# Substitutions in a nanobody directed at a peptidase A2 domain-containing protein

The target was a peptidase A2 domain-containing protein from the Terrabacteria group. Its site combined a stretch of strand, a neighboring helical surface rich in nonpolar residues, and adjoining loops.

Target sequence: MPRLPLTLILGDQSVEVIGLLDTGAAVSVLPYPVGLALGAVWEEQTKVVPLVGSLGQFEARALVVLASHPQITPNEAVRLVFAWTQLETAPIIFGQMNFFLEFDVCFYRSQSMFDVRLKDGG

Starting nanobody (VHH) sequence: EVQLVESGGGLVQAGGSLGLSCSASGLIFSSYDTGWYRQAPGKQREFVARITKDGRTSYADTVKGRFTISRDNAKNTVYLQMNSLKPEDTAVYYCSSFNISNEFYWGQGTLVTVSS

Modelled complex:
Amino acid sequence: MPRLPLTLILGDQSVEVIGLLDTGAAVSVLPYPVGLALGAVWEEQTKVVPLVGSLGQFEARALVVLASHPQITPNEAVRLVFAWTQLETAPIIFGQMNFFLEFDVCFYRSQSMFDVRLKDGG
Amino acid sequence: EVQLVESGGGLVQAGGSLGLSCSASGLIFSSYDTGWYRQAPGKQREFVARITKDGRTSYADTVKGRFTISRDNAKNTVYLQMNSLKPEDTAVYYCSSFNISNEFYWGQGTLVTVSS
């Protein structure tokens, strides 16, 4: 499974994470402790995001953060929206909403490699 | 097995000081970002302070200037020095560590009570 390191930024806090690039995931997912480390306050997030499967047992709320990578986003951070779940053991997933809306990804499976680049002007 | 153990909590009068420590077994703090969080009755946990693996520190606005996080790599211990304590600092304080591989660990917490 492809994994991508990103720096997530909220206000004055930043956290380095590794997320799974999952083209089959409808939404991006962020575990409870990572949102806490970013300084997010659960009670301030008001938009509930329904999750499916085993993750559907836990409430998730939309959390907007900035994301950066020194090679992929050298000039500016990009806004990403996560389903911030109360499940502490949730995986970090970069999914269709909205990671793949902001980034182009090419997979080179015979070489076990992939490339990521920021989409122009979206 | 990774274990984080907080100590140093107790009862202190407003305006006083208290030092907390977090000791670890099964991980090396210099390889992790480590932080302090607190949970007051009826509230969710909130961020207090963090020290990154490379030694950079950051604080919640409510504690800046009063609290100091530090790390002693030789003792594998992270500290929180809390000065000028206020009744609103009353909470269970948790030590937590995580790294870029998404490993997350929590201690069981230590109670700090600040009386007027």

Residues are numbered sequentially along each chain, not by an antibody scheme. All structures and changes in binding were computed, not measured.

Initially, the binder's CDR3 packed against target strand residues V15 to I18 and helix residues P33, V34 and A37. CDR2 supplied polar contacts, notably to target Q13, while the framework covered target L36, W42 and E43. Each design was compared with its parent, the best design up to that point.

## Design 1: S58G and F104N

The S58G/F104N variant was predicted to bind worse than the parent. Binder S58 had hydrogen-bonded to target Q13, and binder F104 had packed against target P33 and V34. The variant could not be placed reliably, but losing either the hydroxyl or the aromatic cover over a nonpolar patch could explain the decline.

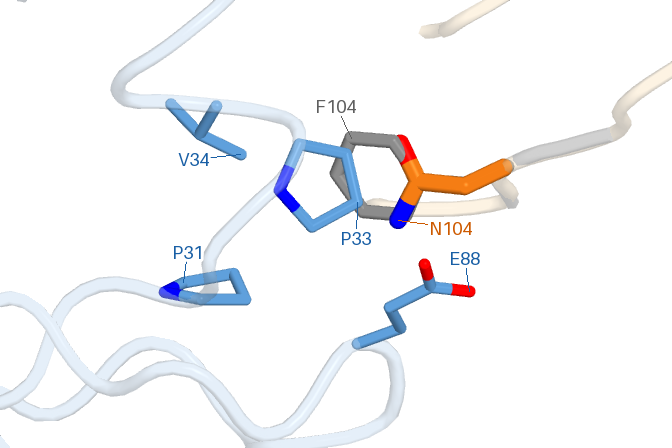
F104N near target P31, P33, V34 and E88, with the old side chain gray, the new one orange and target residues blue. Throughout, dashed lines are the polar contacts of just the one model drawn; the text follows the consensus of the predictions, so the two can differ.

## Design 2: I100V and N102S

With I100V and N102S introduced, predicted affinity fell. In the parent's CDR3, I100 lay along target E16, V17 and I18, and N102 rested against target I92. Both substitutions shortened a side chain and may have loosened this packing, although no dependable pose was obtained.

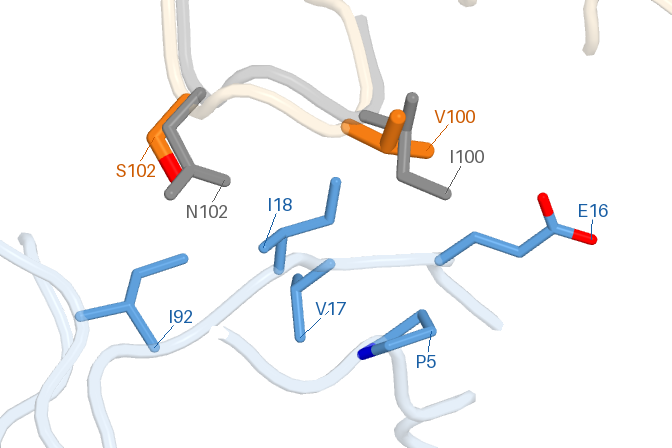
I100V and N102S near target P5, E16, V17, I18 and I92.

## Design 3: K53Y and F98A

The computed affinity of K53Y/F98A marked a decline from the parent. Tyrosine could not preserve the salt bridge from binder K53 to target E16, and alanine lacked the ring with which binder F98 met target V15 and A37. Either loss may have mattered, and the new contacts remained uncertain.

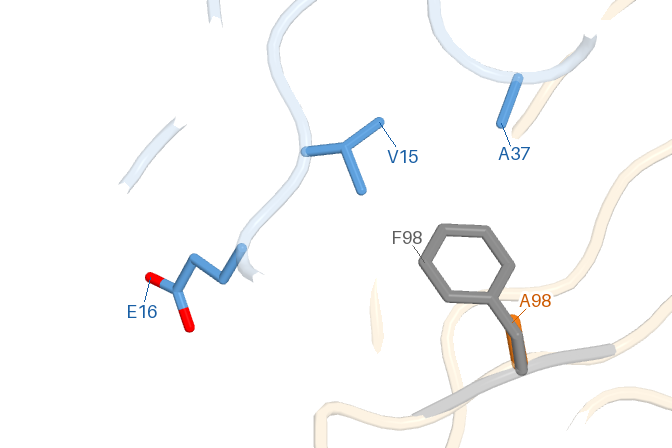
F98A, laid onto the parent's pose, near target V15, E16 and A37.

## Design 4: G55D and F104W

When G55D and F104W were tried, modelled binding rose. Binder position 55, in CDR2, made no persistent target contact as either residue. Binder W104 kept the packing against target P33 and V34 and also reached A37. Its larger indole ring probably covered the nonpolar helix face more fully, though the two substitutions were not separated. Both were carried forward.

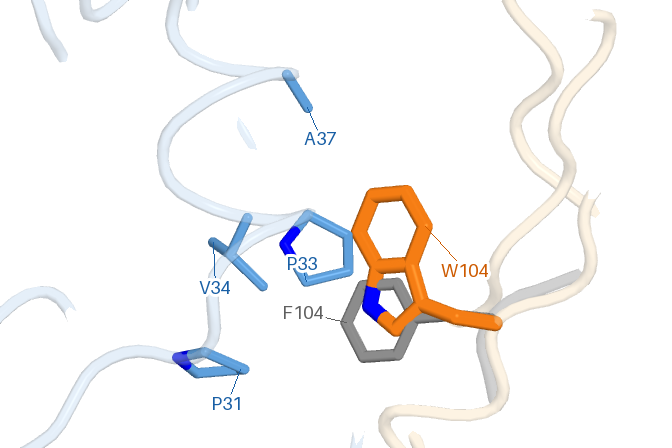
F104W near target P31, P33, V34 and A37.

## Design 5: D55G and I100D

The predicted effect of D55G with I100D was strongly detrimental. Binder D55 had no lasting target contact, whereas I100 had packed along target E16 to I18 and shared a backbone hydrogen bond with I18. No reliable pose emerged. Aspartate would plausibly be costly here, bringing a negative charge against nonpolar side chains and close to target E16.

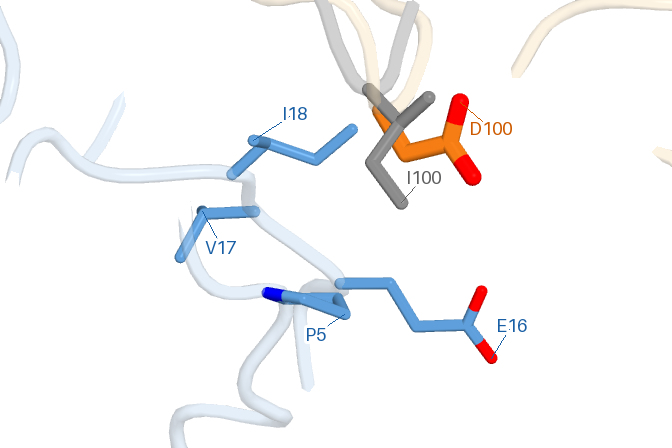
I100D near target P5, E16, V17 and I18.

## Design 6: Y59F and F98H

The Y59F/F98H variant was predicted to bind far better. Binder residue 59 hydrogen-bonded to target Q13 through its backbone both before and after losing its hydroxyl. Binder F98 had packed against target V15 and A37, but H98 only grazed V15, and binder R50 lost its hydrogen bond to the target S14 backbone. These contacts did not explain the gain. Both substitutions entered the parent.

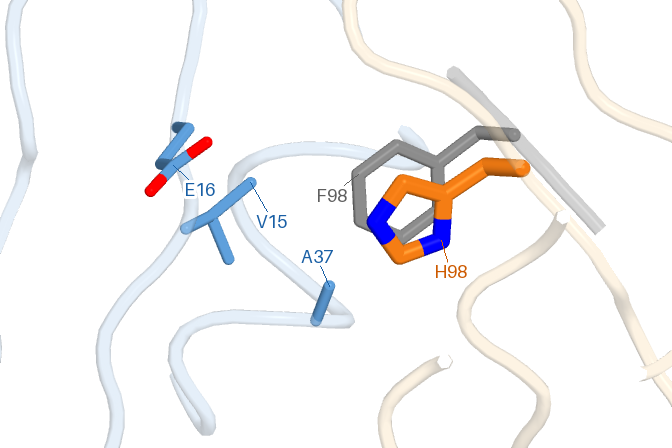
F98H near target V15, E16 and A37.

## Design 7: I100S and N102K

With I100S and N102K in place, computed affinity fell. Binder S100 lost isoleucine's hold on the target strand, although its neighbor S101 now touched target V17. Binder N102 had hydrogen-bonded to the target A90 backbone and packed against I92; lysine instead lay near target R3. Lost packing and repulsion between positive charges were both plausible causes.

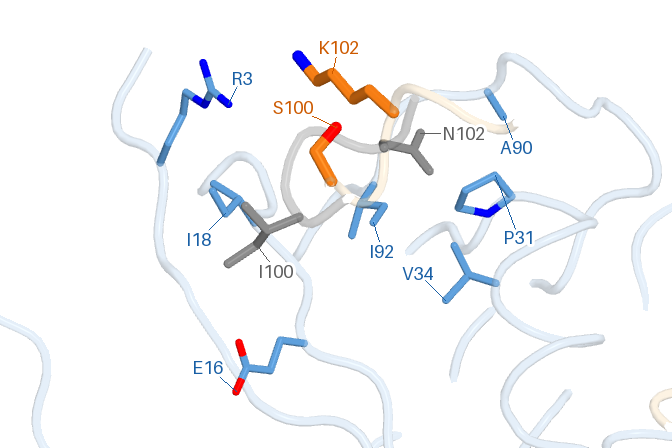
N102K and I100S near target R3, E16, I18, A90 and I92.

## Design 8: F59Y and N102Q

Predicted affinity for F59Y/N102Q was below the parent's. Binder residue 59 kept its backbone bond to target Q13, and binder R50 regained its bond to target S14. The longer binder Q102 still met target I92 but hydrogen-bonded to the backbone of E16 instead of A90. Asparagine may fit this spot better, or the restored tyrosine may have undone part of the earlier gain.

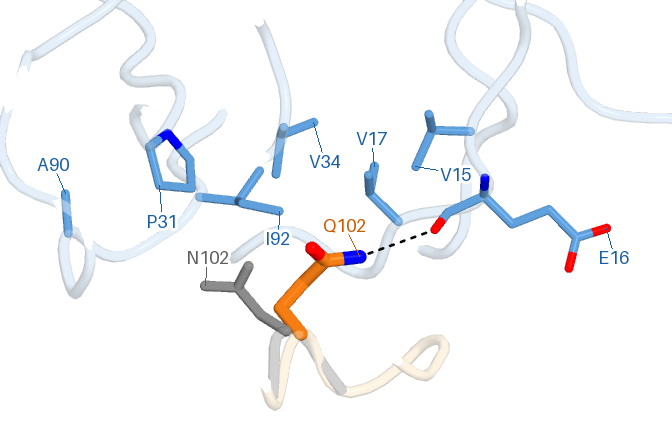
N102Q near target E16, A90 and I92.

## Design 9: R50M and I100L

When R50M and I100L were tried, modelled binding dropped sharply. Binder R50, in CDR2, had hydrogen-bonded to target Q13 and the A37 backbone, which methionine could not reproduce. Leucine kept binder position 100 hydrophobic but moved its branch point, possibly fitting the target strand less well. The pose was too uncertain to test either explanation.

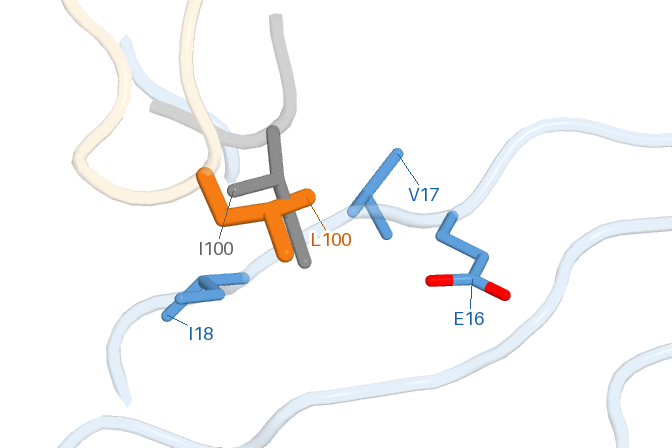
I100L near target E16, V17 and I18.

## Design 10: R50E and F59W

The computed effect of R50E with F59W was highly unfavorable, and the complex was poorly defined. Unlike binder R50, glutamate could not donate a hydrogen bond to the target A37 carbonyl. Binder F59 had engaged target Q13 through its backbone, so a larger ring offered no obvious compensation.

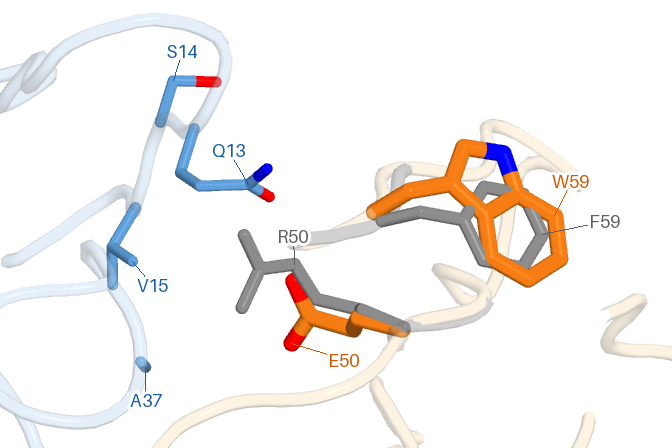
R50E and F59W, laid onto the parent's pose, near target Q13, S14, V15 and A37.

## Design 11: S58G and F59Y

The S58G/F59Y variant was expected to bind worse. Binder residues 58 and 59 lost their hydrogen bonds to target Q13 and now only brushed it. Binder R50 also released target Q13 and A37, bonding instead to the S14 backbone. This suggested that the polar contacts around target Q13 depended on one another.

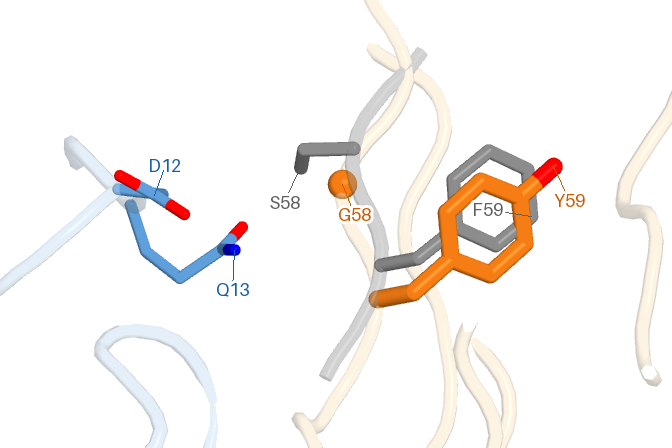
S58G and F59Y near target D12 and Q13.

## Design 12: I100V and W104L

With I100V and W104L introduced, predicted affinity fell steeply. Binder I100 had covered the target strand, and binder W104 the helix face at P33, V34 and A37. The replacements were nonpolar but smaller, and no trustworthy pose resulted, suggesting that hydrophobic character alone was insufficient.

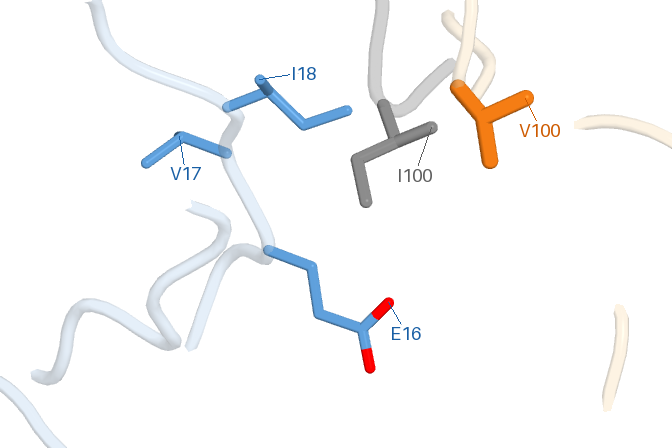
I100V, laid onto the parent's pose, near target E16, V17 and I18.

## Design 13: S58Y and N102P

Computed affinity for S58Y/N102P showed a large decline. Tyrosine may have been too bulky where binder S58 bonded to target Q13. Proline could not donate the hydrogen bond that binder N102 made to target A90, and might also have distorted CDR3. The variant's own contacts could not be established.

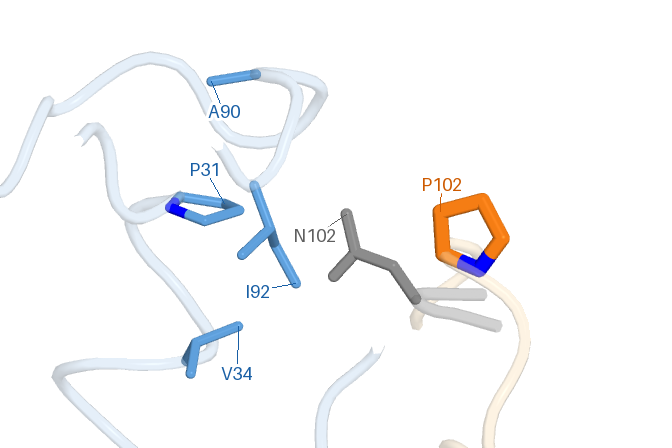
N102P, laid onto the parent's pose, near target P31, V34, A90 and I92.

## Design 14: R50Y and W104M

When R50Y and W104M were tried, modelled binding dropped greatly, leaving no well-defined pose. Tyrosine probably could not span target Q13 and A37 as binder R50 had, and flexible methionine lacked the broad face that binder W104 presented to the target helix.

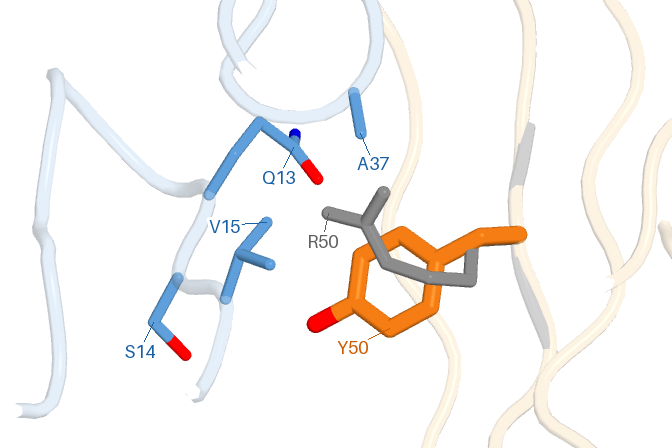
R50Y, laid onto the parent's pose, near target Q13, S14, V15 and A37.

## Design 15: R50N and W104F

The predicted effect of R50N with W104F was severely detrimental. Asparagine can donate hydrogen bonds but probably lacked the reach of binder R50 toward target Q13 and A37. Phenylalanine at binder position 104 had earlier fallen short of target A37. Both contacts may have suffered, although the variant's placement was unresolved.

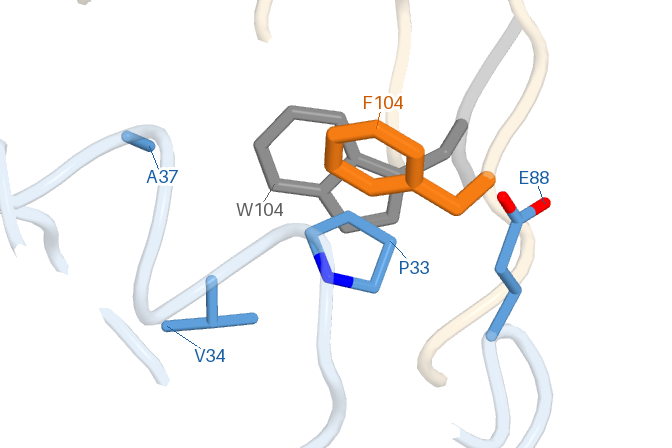
W104F near target P33, V34, A37 and E88.

## Design 16: D55G and S58T

The D55G/S58T variant was predicted to bind better. Binder position 55 returned to glycine, still without a stable target contact. Binder T58 preserved serine's hydrogen bond to target Q13 and added packing against it. The extra methyl group was a plausible source of the gain, though it was not tested alone. Both substitutions were kept.

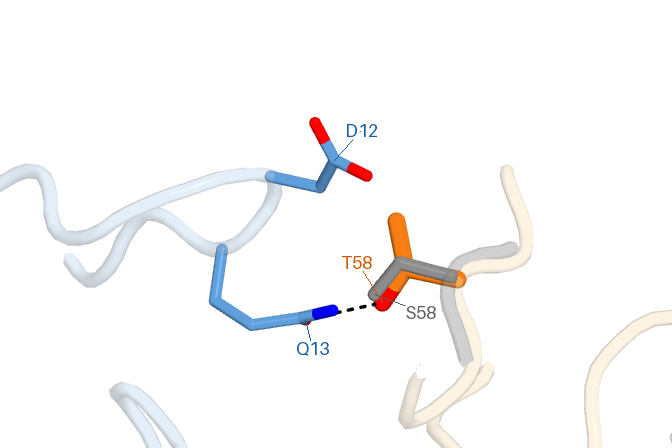
S58T near target D12 and Q13.

## Design 17: H98Y and W104F

With H98Y and W104F introduced, computed affinity fell sharply. Binder Y98 packed against target V15, which histidine had scarcely reached, and binder W106 gained contact with target L36. Binder F104 retained target P33 and V34 but lost A37. The added contacts were apparently outweighed by the smaller ring at 104, an unsuitable residue at 98, or both.

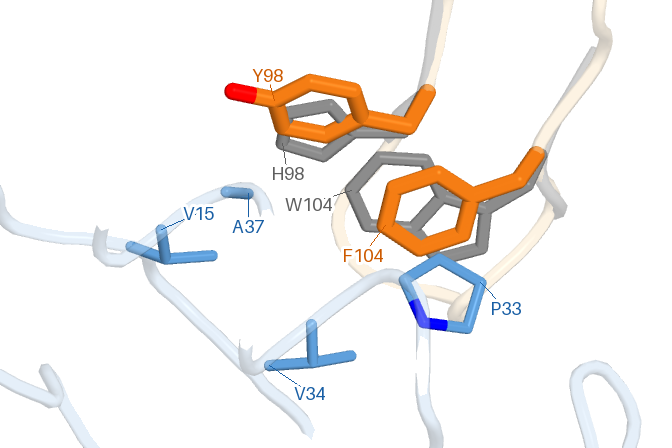
W104F and H98Y near target V15, P33, V34 and A37.

## S58T, Y59F, F98H and F104W combined

Design 16 was the best overall. It differed from the start by S58T, Y59F, F98H and F104W, and was predicted to bind far better, with a confidently modelled interface.

Final sequence: EVQLVESGGGLVQAGGSLGLSCSASGLIFSSYDTGWYRQAPGKQREFVARITKDGRTTFADTVKGRFTISRDNAKNTVYLQMNSLKPEDTAVYYCSSHNISNEWYWGQGTLVTVSS

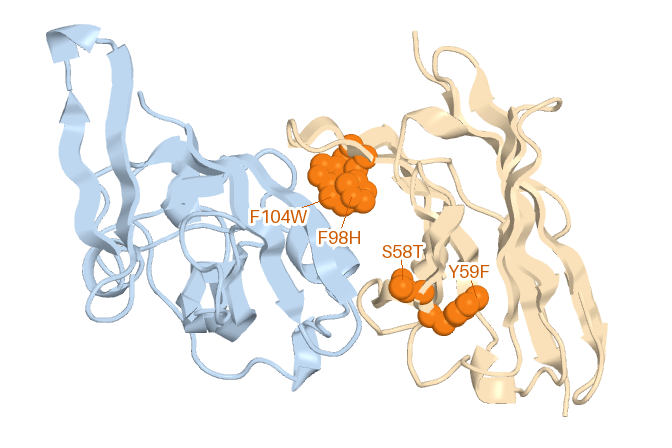
The final complex, with the target pale blue, the binder pale orange and side chains that differ from the start shown as orange spheres.

The predictions favored close nonpolar packing by CDR3 beside a CDR2 hydrogen-bond network, although substitutions came in pairs and individual preferences remain inferences. In CDR3, they favored tryptophan at 104 over target P33, V34 and A37, isoleucine at 100 along target E16 to I18, and asparagine at 102 beside target A90 and I92. In CDR2, they favored arginine at 50, a long donor reaching target Q13 and the S14 and A37 backbones, and a small hydroxyl-bearing residue at 58, preferably threonine. Binder F59 and H98 were favored together for reasons the contacts did not reveal.

Binder framework residues Y37, Q44, R45 and F47 supplied further packing, and K64 formed a salt bridge with target D12, but none was varied. On the binder, the predictions argued against replacing R50, shrinking W104, altering the shape or polarity of I100, exchanging N102, or placing glycine or a bulky ring at 58.